# Fitting a nanobody to a surface of helix and strand

A surface that mixes greasy side chains with polar and charged groups poses a chemical problem: a binder must cover the former without stranding the latter away from water. The site here, built mainly from helices and strands, belonged to a nuclear transport factor 2 family protein from Hymenobacter.

Target sequence: MSTSYAFDTRQLVKQYLHALMARDVPALLACFADTVDWDIPGAQELAPWLGPRRTRNEIEEFYAQLFQQTEPVTAQLDYLLVDGPVAVVTGSFSTIMTRTGRLFSSRLCMQIVFEADKITHYRLLEDTLALARALEARPATSDRLEM

Starting nanobody: EVQLQASGGGLVQAGGSLRLSCAASGRTFSDYLMAWFRQAPGKEREFVTAISGDGRTRSYTDSVKGRFTISRDNAKNTVYLEMNSLKPEDTAVYYCATHRQYWTDDGLLPLELGYWGQGTQVTVSS

Predicted starting complex, target first:
Amino acid sequence: MSTSYAFDTRQLVKQYLHALMARDVPALLACFADTVDWDIPGAQELAPWLGPRRTRNEIEEFYAQLFQQTEPVTAQLDYLLVDGPVAVVTGSFSTIMTRTGRLFSSRLCMQIVFEADKITHYRLLEDTLALARALEARPATSDRLEM
Amino acid sequence: EVQLQASGGGLVQAGGSLRLSCAASGRTFSDYLMAWFRQAPGKEREFVTAISGDGRTRSYTDSVKGRFTISRDNAKNTVYLEMNSLKPEDTAVYYCATHRQYWTDDGLLPLELGYWGQGTQVTVSS
């Protein structure tokens, strides 16, 4: 909670979200510092793009996998809350998991901290059980003979 | 301005088939995902199926997989839903939808299904 922070956190987050929705990898990477305290928790054995990352190259690999593994259907921002260099984004989304053809729908909470105009801390919380179920090879109704 | 016209609904007996169409006007749709949703009386609108703009990625909700097939004809800006082995629980109004990409300086709506057809009623009797 630094009162000396001189950058417009809201505009920086909007720039990041615009790059994310455009799937613009160079613009996305430009938002991050060289080293980032990054974590998106979840079942890494099913979704290897999840988990901690640190360097800009590791973040690039995350977006490459994310964009290969997902086809977005919806994304809605509910709130963007800002306190100095800290932002919290809440909302919801749905995406097709390309490996299984299943729709993954989740609420999200994204926590971002800036130093100057670069992201140095990144957390995205989502429904990890829903994601794991969307990535399983066996749909809930696949063994039923009534189909 | 994008407009979606859904058609092809009707009354069929259980086990029957229907083919729904969703014709789009206003823009070339080869870059845009198209989706079908349905809403039964007293229930929330639910996802049924979607097809990516190039047609290479398709998604189906579990209850329709194997019975419904989505396809698209981008030259006609039309998406089709072949519905086979219909069940009474498939009874609903079926809506097609596509993305409306819209940015404001507020950053509030980064991706939504902002264009919807009026819907077409499918009724499956036992």

All structures and binding effects were computed, and none was tested by experiment. Each variant was built on the baseline, the best design so far, and replaced it only by ranking better. Numbering runs sequentially along each chain, without an antibody scheme. Target residues are labelled as such; all others belong to the nanobody, whose binding loops are called CDRs.

## Variant 1

D105Q+D106Y+L111F, all in CDR3, ranked far worse than the starting design. Leu111 had lain against target Met21 and the strand from Pro72 to Ala75, sharing a backbone hydrogen bond with Ala75, while the aspartates made little contact. Phenylalanine may have fitted poorly, but no reliable pose emerged to show it.

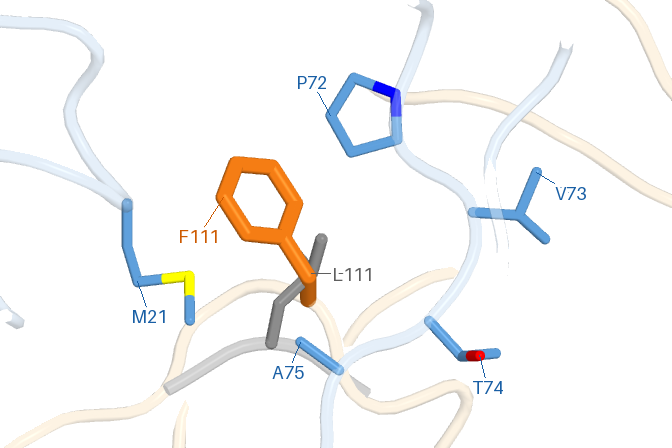
L111F beside target Met21 and Pro72 to Ala75, with the old side chain gray, the new one orange and the target blue. Each close-up shows one of several predicted models, with close polar atoms joined by dashes; a bond that most other predictions lack is treated as absent in the text.

## Variant 2

With L33M+G107N+L113F, predicted binding was much weaker. Leu33 in CDR1 and Leu113 in CDR3 had both covered target Val73, and Gly107 had grazed target Lys14. The model could not place this variant with confidence, so the cause stayed open.

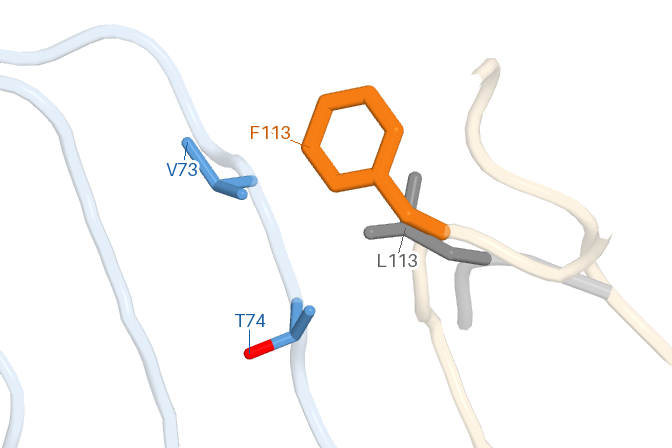
L113F beside target Val73 and Thr74.

## Variant 3

S52P+G107S was inferior by the score. Ser52 in CDR2 had rested against target Glu71. Both substitutions restrict backbone freedom, which may have disturbed the loops, though the pose was too uncertain to tell.

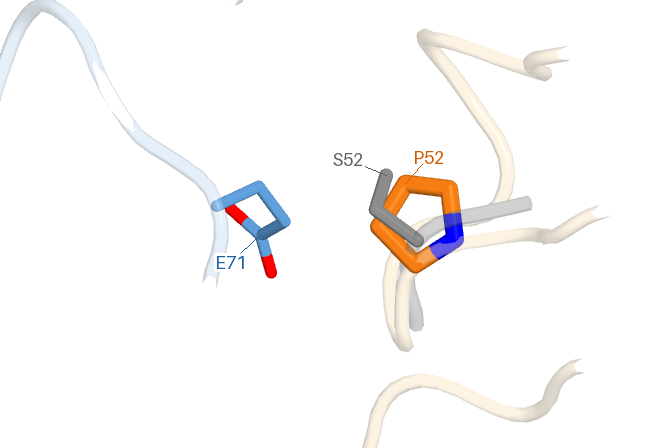
S52P beside target Glu71.

## Variant 4

L33R+A50R+S52F was expected to hurt binding badly. Leu33 had contacted target Val73, and Ala50 in CDR2 had skimmed target Ile96. Long, charged arginines are plausibly poor partners for these hydrocarbon side chains, but no trustworthy complex was obtained.

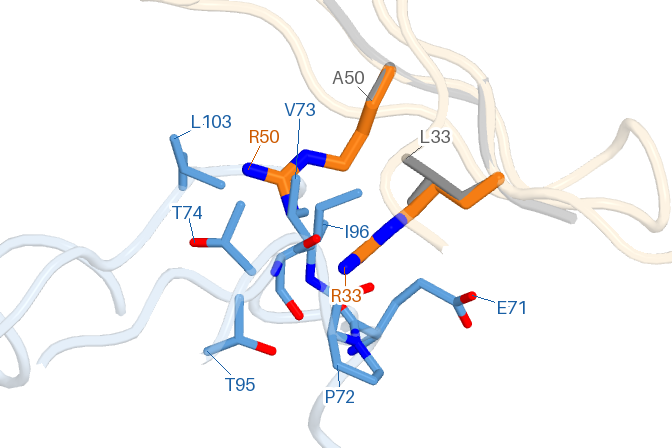
L33R+A50R laid onto the earlier pose, near target Glu71 to Thr74, Ile96 and Leu103.

## Variant 5

For L108R+P110G+L111E, predicted binding was sharply reduced. Charges replaced two CDR3 leucines that had covered target Leu77, Met21 and Val73. Burying charge costs hydration, a reasonable explanation, although the variant had no dependable pose.

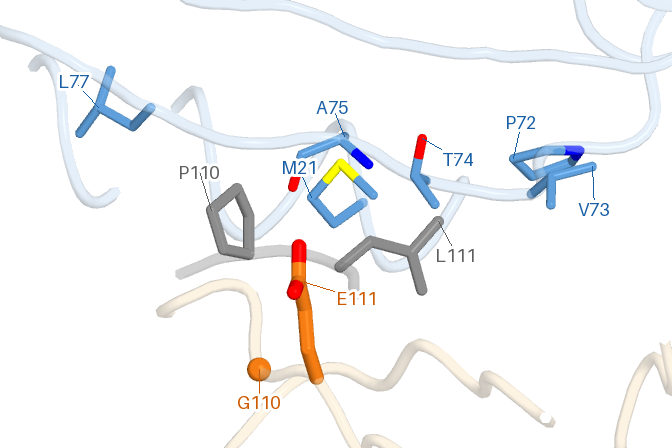
L111E+P110G laid onto the earlier pose, near target Met21, Pro72 to Ala75 and Leu77.

## Variant 6

R58T+Q101E+P110N ranked far better and became the baseline. Pro110 had only brushed target Ala75, whereas Asn110 packed against target Gln76. Thr58 in CDR2 and Glu101 in CDR3 touched the target lightly.

Nearby, Leu108 reached target Leu80, Leu109 reached target Met21, and His99 added a hydrogen bond to the backbone of target Pro72, although Leu113 lost target Thr74. Removing proline may have let CDR3 settle along the strand, but no substitution was tested alone.

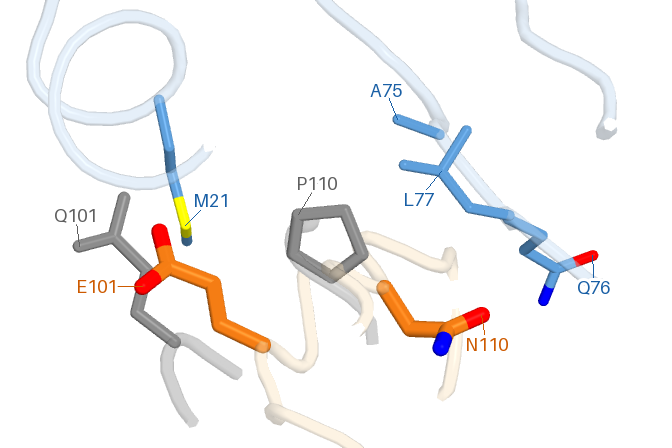
P110N+Q101E beside target Met21, Ala75, Gln76 and Leu77.

## Variant 7

T58R+H99R+E101Q, which undid two of those substitutions, ranked worse. Arg99 in CDR3 formed a salt bridge with target Glu71 but lacked histidine's hydrogen bond to the backbone of target Val73. Framework Phe47 also left target Leu103. A new salt bridge did not guarantee a better design.

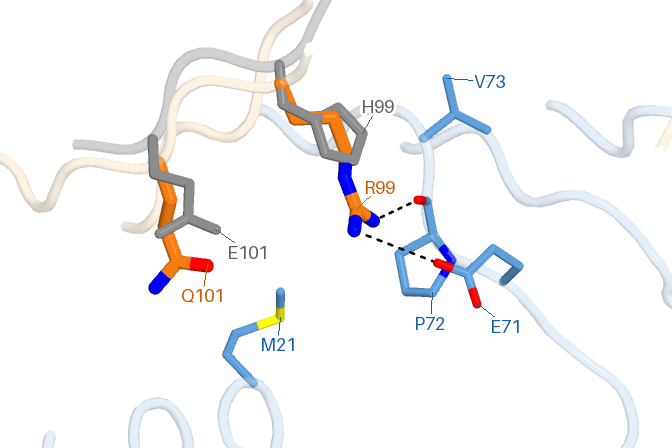
H99R+E101Q beside target Met21 and Glu71 to Val73.

## Variant 8

D54N+L113F improved predicted binding, and both substitutions were kept. Phe113 covered target Val73 and Thr74, where leucine had reached only Val73. Position 54 in CDR2 had no lasting contact before or after.

Leu109 gained target Ala75, and the Leu111 backbone bonded to target Gln76, while His99 lost its bond to target Pro72. The broader ring plausibly helped, and its presence in variant 2 shows why a group's result cannot be assigned to each member.

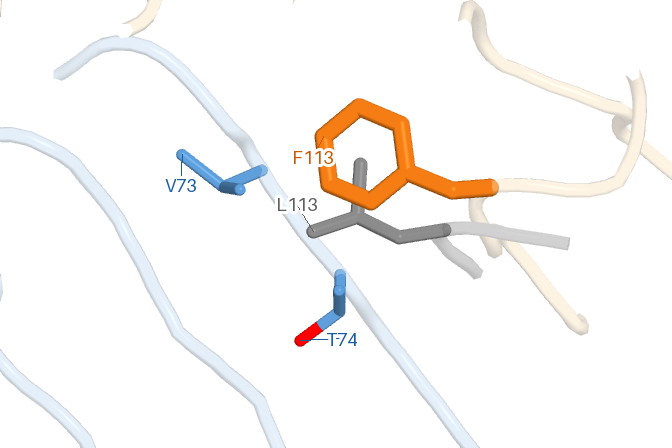
L113F beside target Val73 and Thr74.

## Variant 9

D106G+L111F proved far inferior by the score. Phe111 kept the backbone bond to target Ala75 but lost target Met21 and the bond to target Gln76. Trp103 in CDR3 also left target Met21, suggesting that the ring, or the more flexible Gly106, had shifted the loop off the helix.

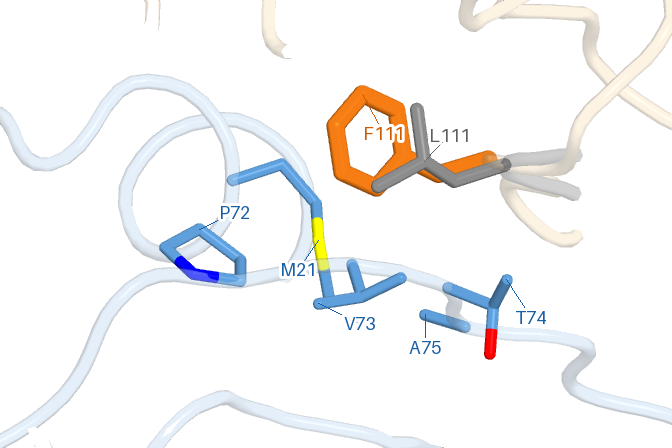
L111F beside target Met21 and Pro72 to Ala75.

## Variant 10

Predicted binding fell steeply with H99W+L108F+N110H. Trp99 added packing on target Pro72 and His110 bonded to the backbone of target Leu77. However, Phe108 lost target Asp78, and Trp103 lost target Leu17 and Met21. Three bulkier side chains may have cost more on the helix than they gained on the strand.

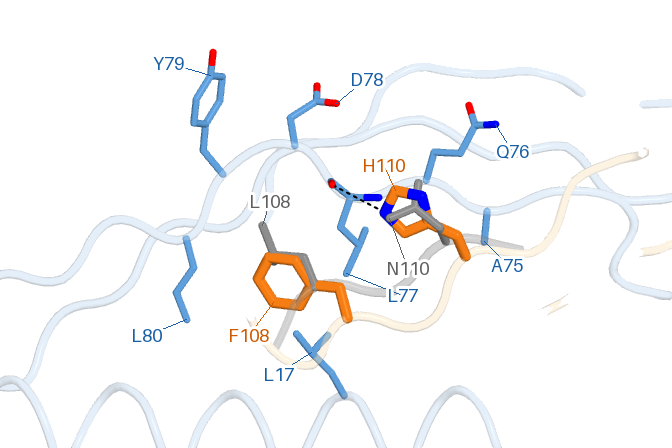
L108F+N110H beside target Leu17 and Ala75 to Leu80.

## Variant 11

S52E+E101Y+L109K ranked far below the baseline. Leu109 had packed on target Met21, Ala75 and Leu77, a greasy setting for lysine, and Glu52 risked repulsion from target Glu71. Without a credible pose, both explanations remained conjecture.

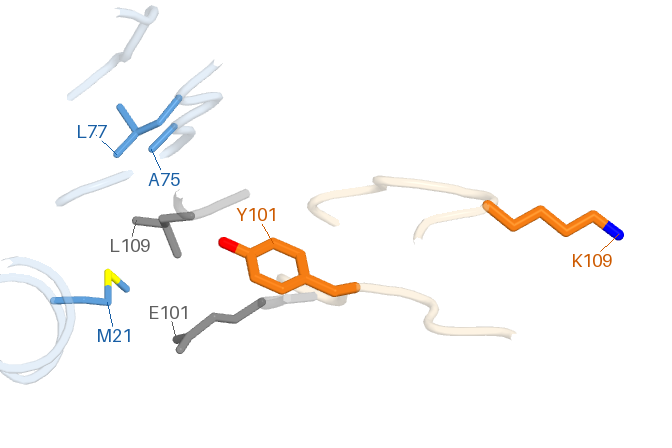
L109K+E101Y laid onto the earlier pose, near target Met21, Ala75 and Leu77.

## Variant 12

S52N+S59A+G107L gave weaker predicted binding. Asn52 gained a hydrogen bond to target Glu71, and Leu107 packed on target Lys14. But Ala59 in CDR2, lacking a hydroxyl, lost serine's bond to the backbone of target Gly101, and Leu111 left target Met21 and Pro72. These losses apparently outweighed the gains, even a new backbone bond from Tyr60 to target Gly101.

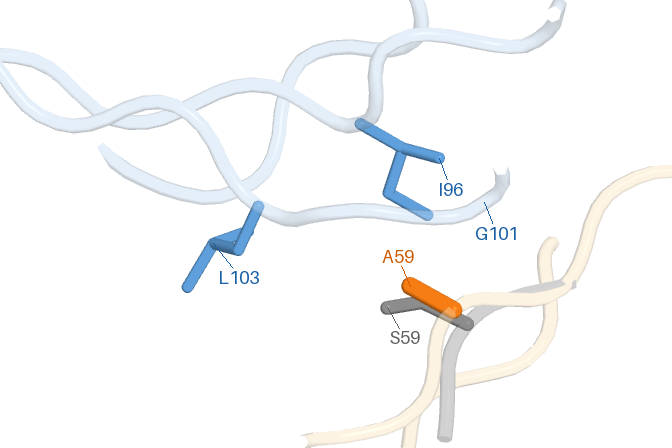
S59A beside target Ile96, Gly101 and Leu103.

## Variant 13

S52N+S59R+N110Y was expected to hurt considerably. Arginine replaced the small serine that had fitted between target Ile96 and Gly101, and tyrosine enlarged a position near target Gln76. Crowding was possible, but the placement was too doubtful to confirm it.

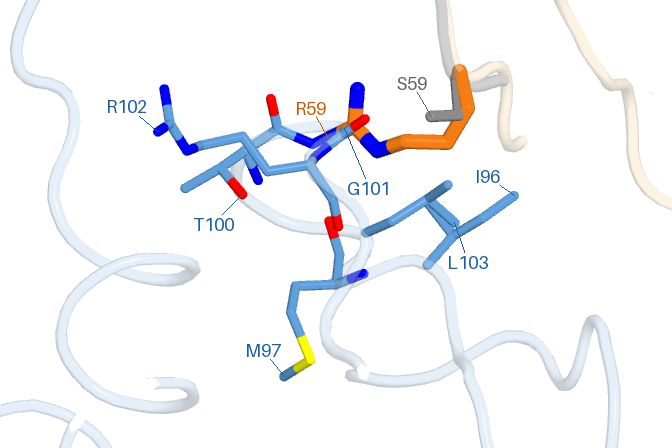
S59R laid onto the earlier pose, near target Ile96, Met97 and Thr100 to Leu103.

## Variant 14

With S52I+S59I+D105E, predicted binding was greatly reduced. Both isoleucines made packing contacts, yet Ile59 could not reproduce the hydrogen bond to target Gly101. Thr57 in CDR2 lost target Ile96, and Glu105 lost the backbone bond that Asp105 had made to target Lys14. Extra hydrocarbon seemed a poor exchange for these contacts.

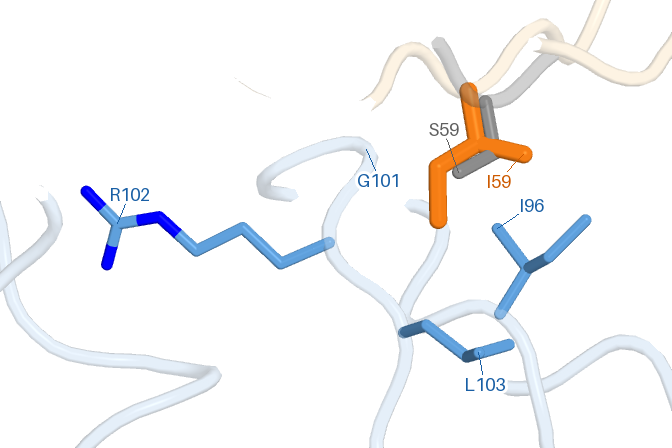
S59I beside target Ile96 and Gly101 to Leu103.

## Variant 15

W103S+L108I ranked much worse. Trp103 had spanned target Leu17, His18 and Met21, while serine held no stable contact. Leu108 had lain along target Leu77 to Leu80, but isoleucine, branched closer to the backbone, only skimmed Leu77 and Asp78. Size and shape probably both mattered, and CDR2 lost contacts too.

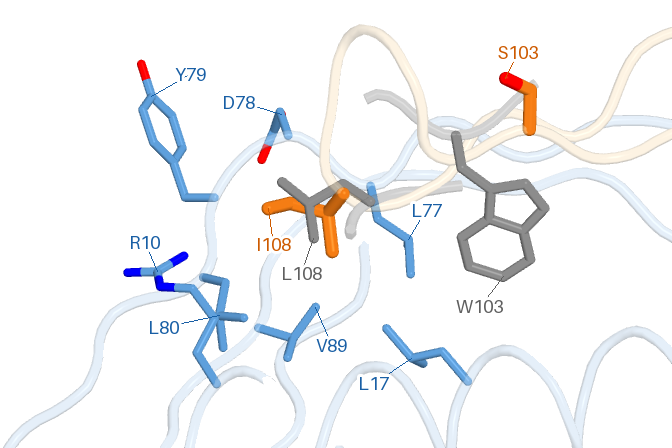
L108I+W103S near target Arg10, Leu17, Leu77 to Leu80 and Val89.

## Variant 16

D105Q+L111S reduced predicted binding. Ser111 retained the backbone bond to target Ala75 but none of leucine's packing. Gln105 lost the bond to target Lys14, and Trp103 left target Leu17 and Met21. Backbone pairing alone seemed insufficient to hold the loop in place.

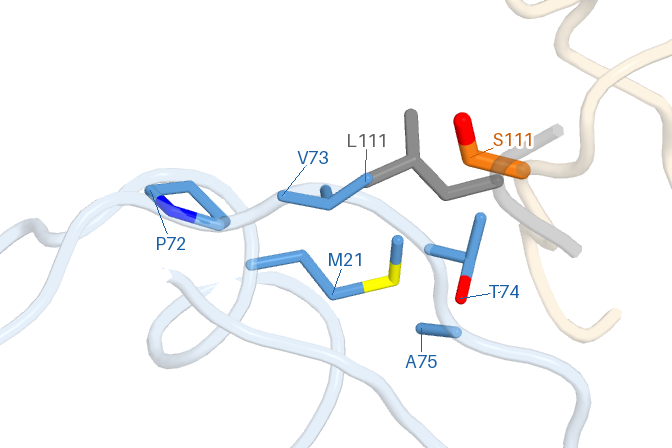
L111S beside target Met21 and Pro72 to Ala75.

## Variant 17

T57D+D106K+E112I was markedly inferior by the score. Thr57 had packed on target Glu71, Ile96 and Thr98; aspartate kept only Thr98 and put negative charge beside Glu71. Repulsion was a likely contributor, while positions 106 and 112 remained marginal contacts.

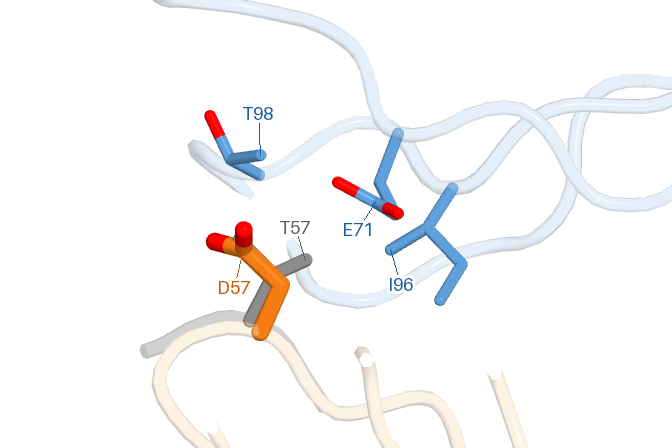
T57D beside target Glu71, Ile96 and Thr98.

## Variant 18

H99R+R100K+E112S gave stronger predicted binding and was retained. Arg99 hydrogen-bonded to the backbone of both target Pro72 and Val73, where histidine had bonded only to Val73. Lys100 made no steady contact, and Ser112 grazed target Thr74 and Gln76. Leu33 regained target Val73, although Leu111 lost some packing.

Unlike in variant 7, arginine kept the bond to target Val73. That may explain the difference, but the accompanying substitutions also differed.

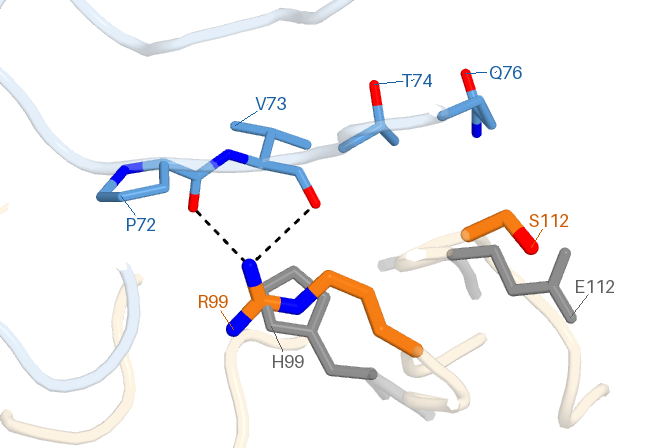
H99R+E112S beside target Pro72, Val73, Thr74 and Gln76.

## The resulting design

Variant 18 was the best overall, ranking far above the start with a confidently modelled interface. It carried D54N+R58T+H99R+R100K+Q101E+P110N+E112S+L113F.

Final nanobody: EVQLQASGGGLVQAGGSLRLSCAASGRTFSDYLMAWFRQAPGKEREFVTAISGNGRTTSYTDSVKGRFTISRDNAKNTVYLEMNSLKPEDTAVYYCATRKEYWTDDGLLNLSFGYWGQGTQVTVSS

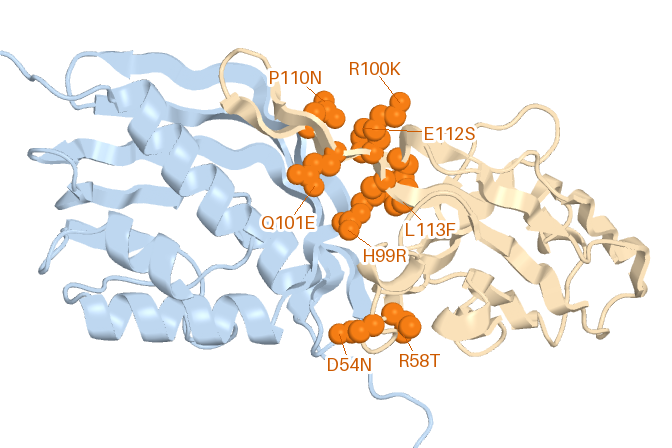
The final complex, with the target pale blue, the nanobody pale orange and side chains that differ from the start as orange spheres.

## What this target wants

The predictions favored a CDR3 that paired with the target strand while covering the adjacent helix. Leu109 and Leu111 made backbone bonds to target Leu77 and Ala75, and both packed on target Met21. Trp103 supplied a broad ring against the helix, and Leu108 lay along target Leu77 to Leu80. Leu33 and Phe113 covered target Val73, while Arg99 donated hydrogen bonds to the target backbone there.

In CDR2, the models favored small, neutral, polar side chains: Ser52 and Thr57 beside target Glu71, and Ser59 bonded to target Gly101.

They disfavored variants with charges in place of the interface leucines, acids near target Glu71, a small residue at 103, or altered size or branching at 108 and 111. Since substitutions always came in groups, these preferences remain inferences.